# Designing a minibinder for an Nmd3 N-terminal domain-containing protein

The target is an Nmd3 N-terminal domain-containing protein from Nitrospirota.

Target sequence: MKPMNKPYQLQYKKKTASSDAYIPRGASQVSVCERCHAVYRNKRWYADEKMYDGTVKSPGISKILCPACLKIRDNFPGGIVTLKGSYVESHRQELLNLIRNEEDRARGFNPLERIISVRENGFGALIVSTTNEKLAQRLGRAIKKAFHGEVNYKWSHDNKLVRVDCEKAA

Starting binder: GFEEFKELDKKAFELLVKAYKAAVKNGEEAMDFYSYLLDEYGQIRYEFAKDAGDDPDALAELIEELKDLILILEDFIESQ

Every structure and binding outcome here is a computed prediction, with no experimental measurement behind it.

## Helices 2 and 3 against the target

The first round makes the binder mutations E40L, Q43Y and L71E. E40 forms a salt bridge with the target's K134 near the like-charged E133, Q43 rests on the target's K15, and L71 on its R141. Do these mutations improve or worsen predicted binding?

They worsen it, so the starting binder remains the working design. The binder shifts: L40 only grazes the target's K134, Y43 lies against K14, and E71 forms salt bridges with R141 and K145. New charge pairs evidently do not guarantee a gain, though no single mutation can be blamed.

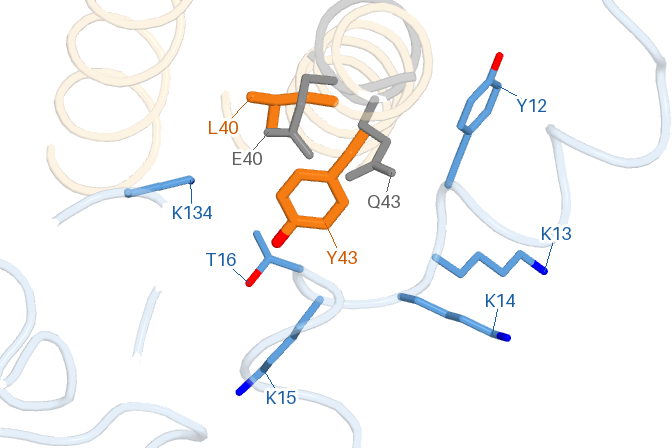
Q43Y and E40L near the target's K14, K15 and K134, with old side chains in gray, new ones in orange and target residues in blue. These views use one predicted model apiece and draw its polar contacts as dashes; some don't hold up in repeat predictions, and the text doesn't count them.

Next come F33L and E78Q. The binder's F33 sits against the target's strand residues Y153, K154 and W155, while E78 pairs with the target's K144. Would this variant bind more weakly or more strongly than the working design?

Much more weakly, the prediction says, and it is dropped. No reliable bound arrangement emerges. Leucine lacks phenylalanine's broad ring and glutamine lacks glutamate's charge, so either loss could matter.

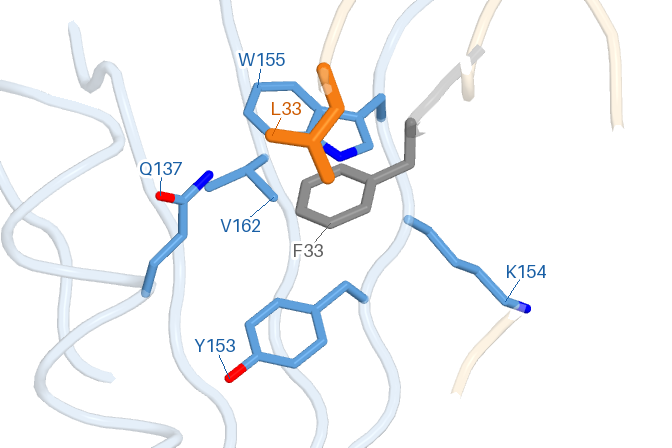
F33L beside the target's Y153, K154 and W155.

Another round pairs F33E, at that same strand contact, with E64S, where the binder's glutamate has no lasting partner. Is this predicted to strengthen or weaken binding?

It is predicted to weaken it, and is not kept. E33 touches only the target's W155, and S64 finds no partner. As the binder moves, its Y36 loses a hydrogen bond to the target's Q137 and contact with V162, despite gaining other neighbors. A carboxylate probably suits this largely nonpolar patch poorly.

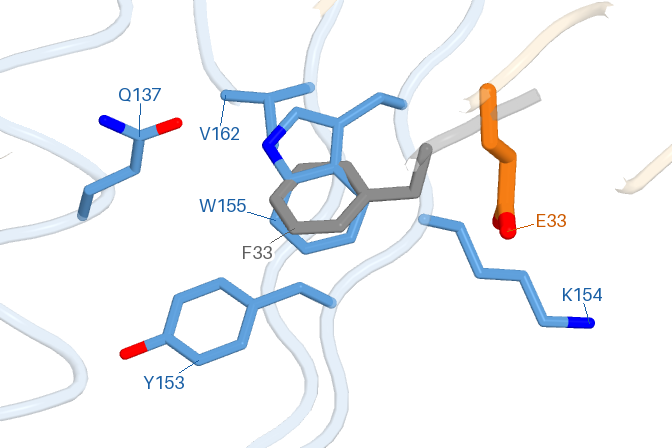
F33E with the target's Y153, K154, W155 and V162.

Now consider D39F and E78P. The binder's D39 makes no consistent contact, and E78 has its salt bridge to the target's K144. With only these differences, would predicted binding remain the same?

No, it would decrease, so the working design stands. Neither new residue engages the target, and the binder sits differently. The lost bridge may contribute, as may proline's tendency to disrupt a helix.

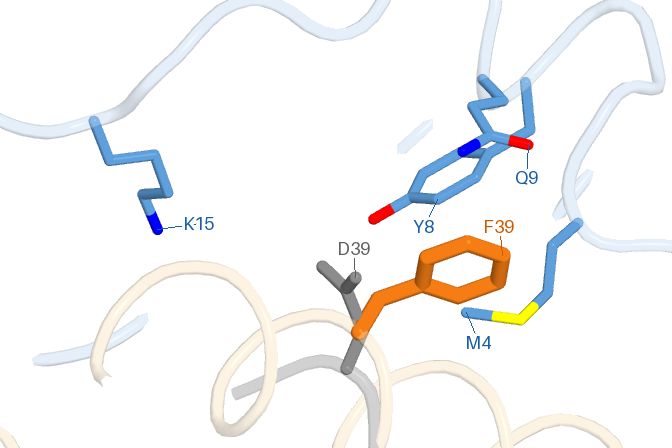
D39F near the target's M4, Y8, Q9 and K15.

F33Y adds a hydroxyl to the ring that lies on the target's Y153, K154 and W155, while Q80S changes the binder's last residue, which has no stable contact. Does this variant lose predicted affinity?

No, it is roughly preserved, and the working design is unchanged. Despite some repositioning, Y33 keeps those contacts and adds a hydrogen bond to the target's Q137. The aromatic ring seems to be what counts, since the extra bond brings no evident gain.

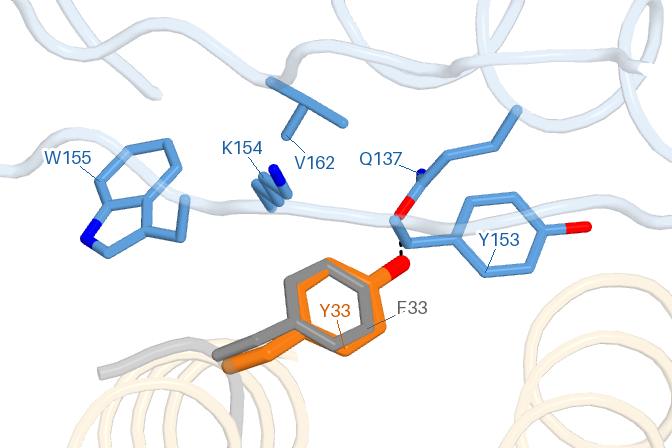
F33Y among the target's Q137, Y153, K154 and W155.

## Around the loop between helices 2 and 3

E47D in helix 2 and E64R in helix 3 both replace binder glutamates that have no regular partner on the target. Does the pair hurt or help predicted binding?

It helps greatly, and both mutations enter the working design. D47 brushes the target's K14 and K15, and R64 lies against its F109. The binder also resettles, so that its D55 forms a salt bridge with the target's R44 and its Y46 meets the target's Y12. Arginine's long chain and flat charged tip suit an aromatic neighbor, which may explain part of the gain, but neither mutation is tested alone.

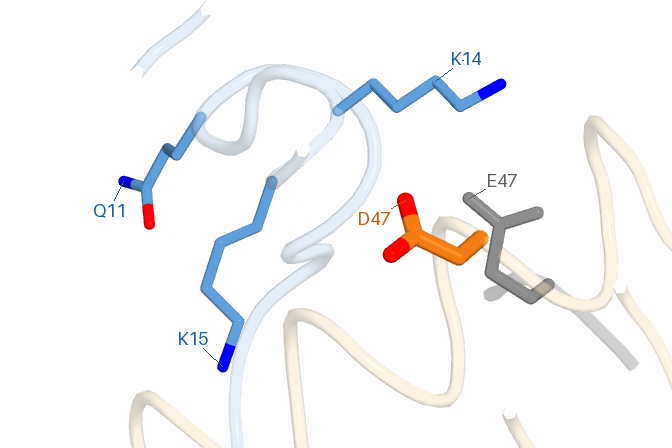
E47D near the target's Q11, K14 and K15.

The following round combines F33R with D55Y. The binder's F33 now covers the target's V162 as well as Y153, K154 and W155, and D55, in the loop, pairs with the target's R44. Is modelled binding improved or worsened?

It is sharply worsened, and the variant is discarded. The complex cannot be modelled with confidence. Putting a charge on the aromatic patch and removing the loop's salt bridge are both plausible causes.

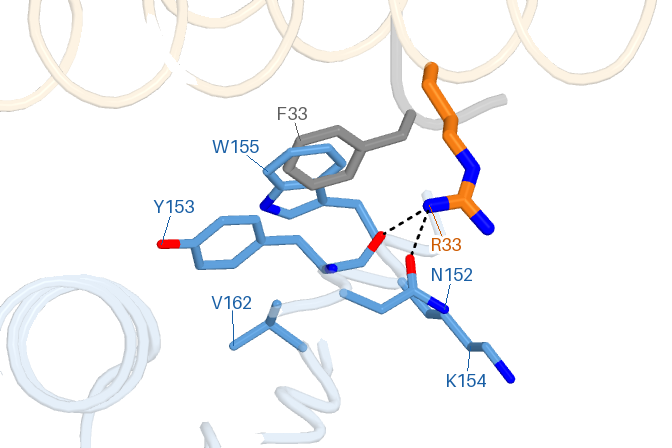
F33R beside the target's Y153, K154, W155 and V162.

## Facing the target's helix and strands

D32H and E40Y both lie in the binder's helix 2. D32 skims the target's W155, and E40 bridges to its K15 and K134, close to E133. Should we expect weaker or stronger binding?

Probably neither; the prediction is roughly equal, and the mutations are not adopted. H32 still only skims the target's W155, while Y40 rests against K134. The binder's Y36 gains packing with the target's E133 and Q137. Added packing may offset the lost salt bridges, suggesting that position 40 need not be acidic.

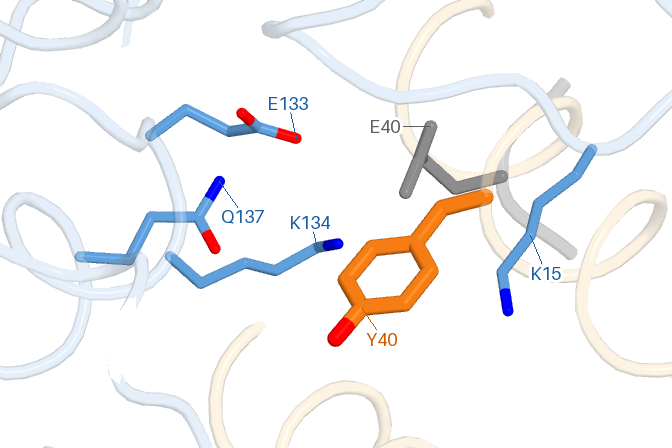
E40Y with the target's K15, E133, K134 and Q137.

Take E29W with D75L. The binder's E29 leans on the target's K154. D75 forms salt bridges with the target's R141 and K144, hydrogen-bonds to Y153 and touches V151. Is binding predicted to strengthen or weaken?

It is predicted to weaken greatly, so neither is retained. No dependable binding position is found. Leucine cannot supply any of aspartate's polar interactions, a likely cost, although the bulky tryptophan could also interfere.

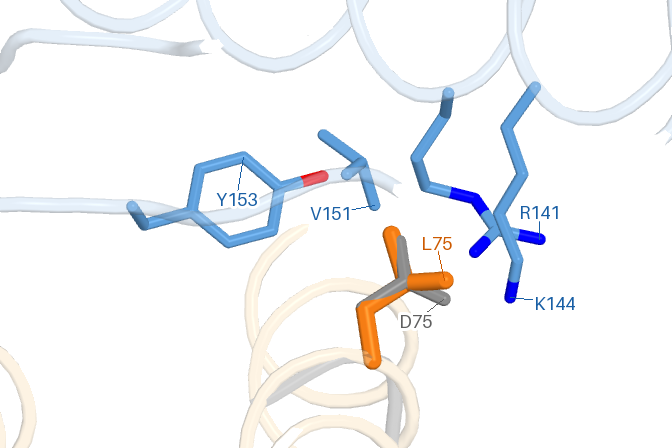
D75L, laid onto the earlier design's pose, with the target's R141, K144, V151 and Y153.

Next are Q43K and D68E. The binder's Q43 hydrogen-bonds to the backbone of the target's K13 and touches K14 and K15, while D68 pairs with the target's R138. If nothing else changed, would computed binding stay the same?

No, it would increase, and both join the working design. K43 has no persistent contact, and E68 keeps the bridge to the target's R138. The binder's Y36 gains contact with the target's E133, while its Y46 leaves the target's Y12. Glutamate's longer reach may ease the charge pairing, but the contacts do not clearly explain the gain.

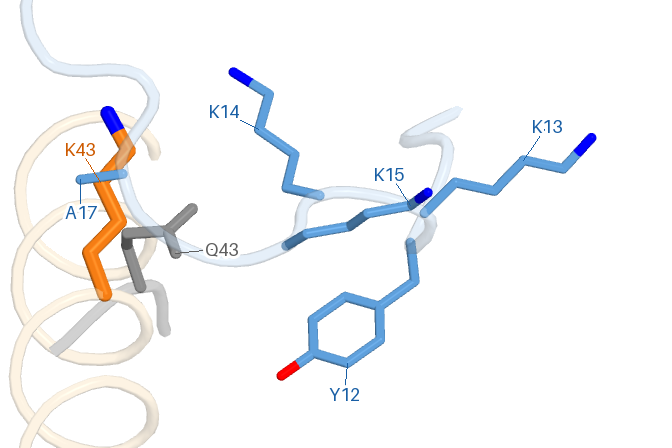
Q43K near the target's Y12, K13, K14 and K15.

L71W and I72W enlarge neighboring residues in the binder's helix 3. L71 touches the target's R141, and I72 sits against its Q137, R141 and Y153. Is predicted affinity lost?

Yes, a great deal, and the variant is set aside. W71 still meets the target's R141, and W72 its Q137 and Y153, but the binder is displaced. Its F33 loses the target's K154, and both F33 and Y36 lose V162. The large rings probably crowd the interface and pry helix 2 away from the strands.

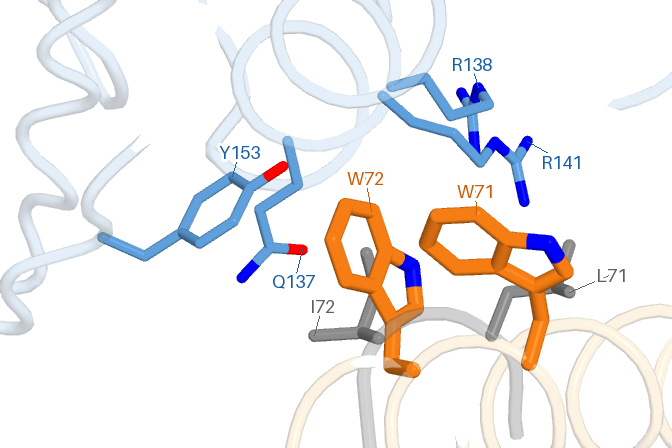
I72W and L71W facing the target's Q137, R138, R141 and Y153.

## From the target's strands to its R44

F33R returns, this time with E61R. The binder's F33 covers the target's Y153, K154, W155 and V162, and E61 forms a salt bridge with its R44. Do these mutations hurt or help in the model?

They hurt badly and are not carried forward. The prediction settles on no trustworthy complex. The ring at 33 is gone again, and arginine at 61 would turn an attraction to the target's R44 into a repulsion.

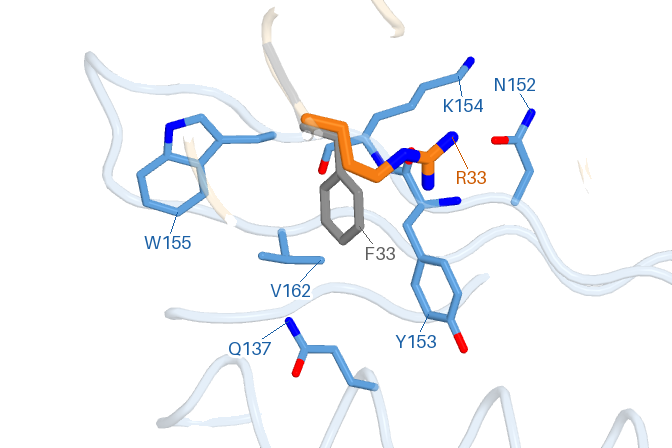
F33R, laid onto the earlier design's pose, with the target's Y153, K154, W155 and V162.

E29I, E40M and E61W replace binder glutamates that contact the target's K154, K134 and R44, respectively. Will predicted binding improve or worsen?

It worsens greatly, leaving the working design as it is. In an altered placement, I29 and M40 still touch their target lysines, while W61 lies against the target's F109 and N110. Since the bridge from position 40 is dispensable in the E40Y variant, losing the one from 61 is the likelier culprit, though the effects cannot be separated.

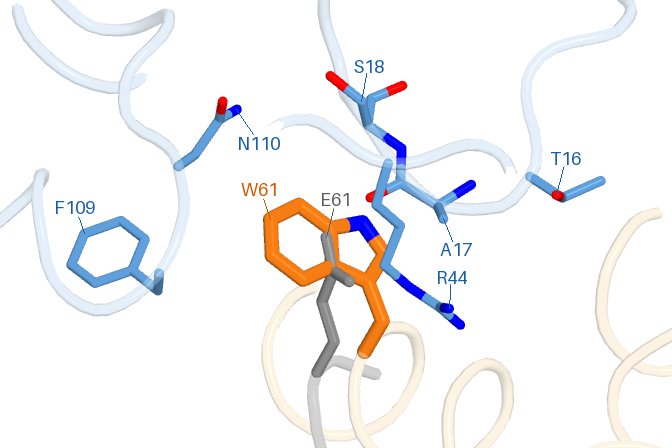
E61W near the target's R44, F109 and N110.

Now F33E is paired with E40N, changing the binder's ring on the target's strands and its salt bridge to the target's K134. Would the expected binding be weaker or stronger?

Much weaker, most likely, so this pair is dropped. E33 again keeps only the target's W155, and N40 hydrogen-bonds to K134. The binder slides, its E29 leaving the target's K154 and its Y36 losing the hydrogen bond to Q137. These same losses accompany the earlier F33E variant, which points to position 33.

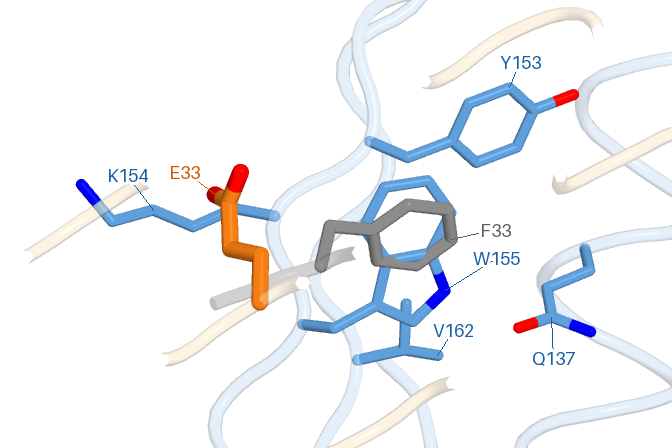
F33E beside the target's Q137, Y153, K154 and W155.

Consider E40R, D51E and I72A. The binder's E40 pairs with the target's K134 beside the like-charged E133, D51 has no fixed partner, and I72 contacts the target's Q137, R141 and Y153. Is the combination predicted to strengthen or weaken binding?

It is predicted to strengthen it, and all three enter the working design. R40 lies along the target's K134 despite their like charges and hydrogen-bonds to Q137. E51 stays free, and A72 only brushes the target's Q137 and R141. As the binder adjusts, its S79 reaches the target's Y153, while D75 loses its bridge to the target's K144, its hydrogen bond to Y153 and contact with V151. Arginine may relieve repulsion from the target's E133, and alanine may let helix 3 settle more comfortably, but the credit cannot be divided.

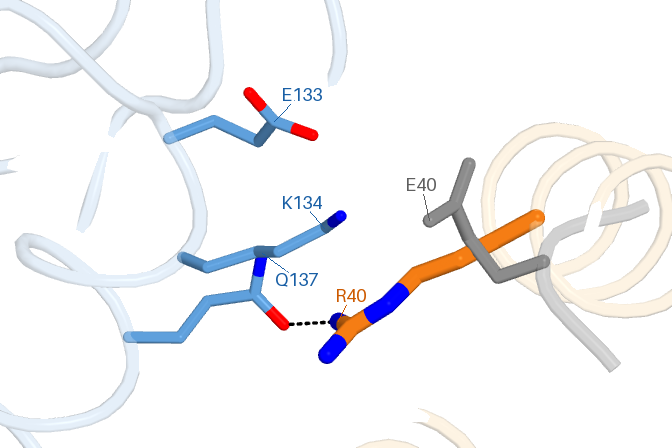
E40R with the target's E133, K134 and Q137.

## The whole interface

The best design carries E40R, Q43K, E47D, D51E, E64R, D68E and I72A. It is predicted to bind far better than the starting binder, with a confidently modelled interface.

Final binder: GFEEFKELDKKAFELLVKAYKAAVKNGEEAMDFYSYLLDRYGKIRYDFAKEAGDDPDALAELIRELKELILALEDFIESQ

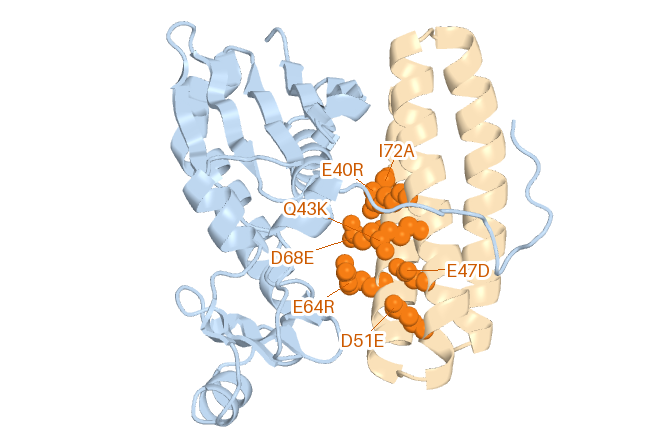
The final complex, with the target in pale blue, the binder in pale orange and side chains that differ from the start as orange spheres.

What does this target want from a binder? Because the mutations come in groups, the lessons are inferences. On helix 2, the predictions favor an aromatic ring at 33, phenylalanine or tyrosine, over the target's Y153, K154 and W155. Beside it, the binder's Y36, never mutated, covers the target's W155 and V162 and hydrogen-bonds to E133 and Q137. Position 40 appears more tolerant, with arginine reaching the target's Q137 in the best design.

Along the loop and helix 3, the predictions favor acids facing the target's arginines: binder positions 55 and 61 for R44, 68 for R138 and 75 for R141. They also favor arginine at 64, against the target's F109, and allow a small residue at 72.

They argue against leucine or a charge at 33, paired tryptophans at 71 and 72, and removing the acids at 55, 61 or 75. A new contact appears to be worth little if it unseats the binder's F33 and Y36 from the target's strands.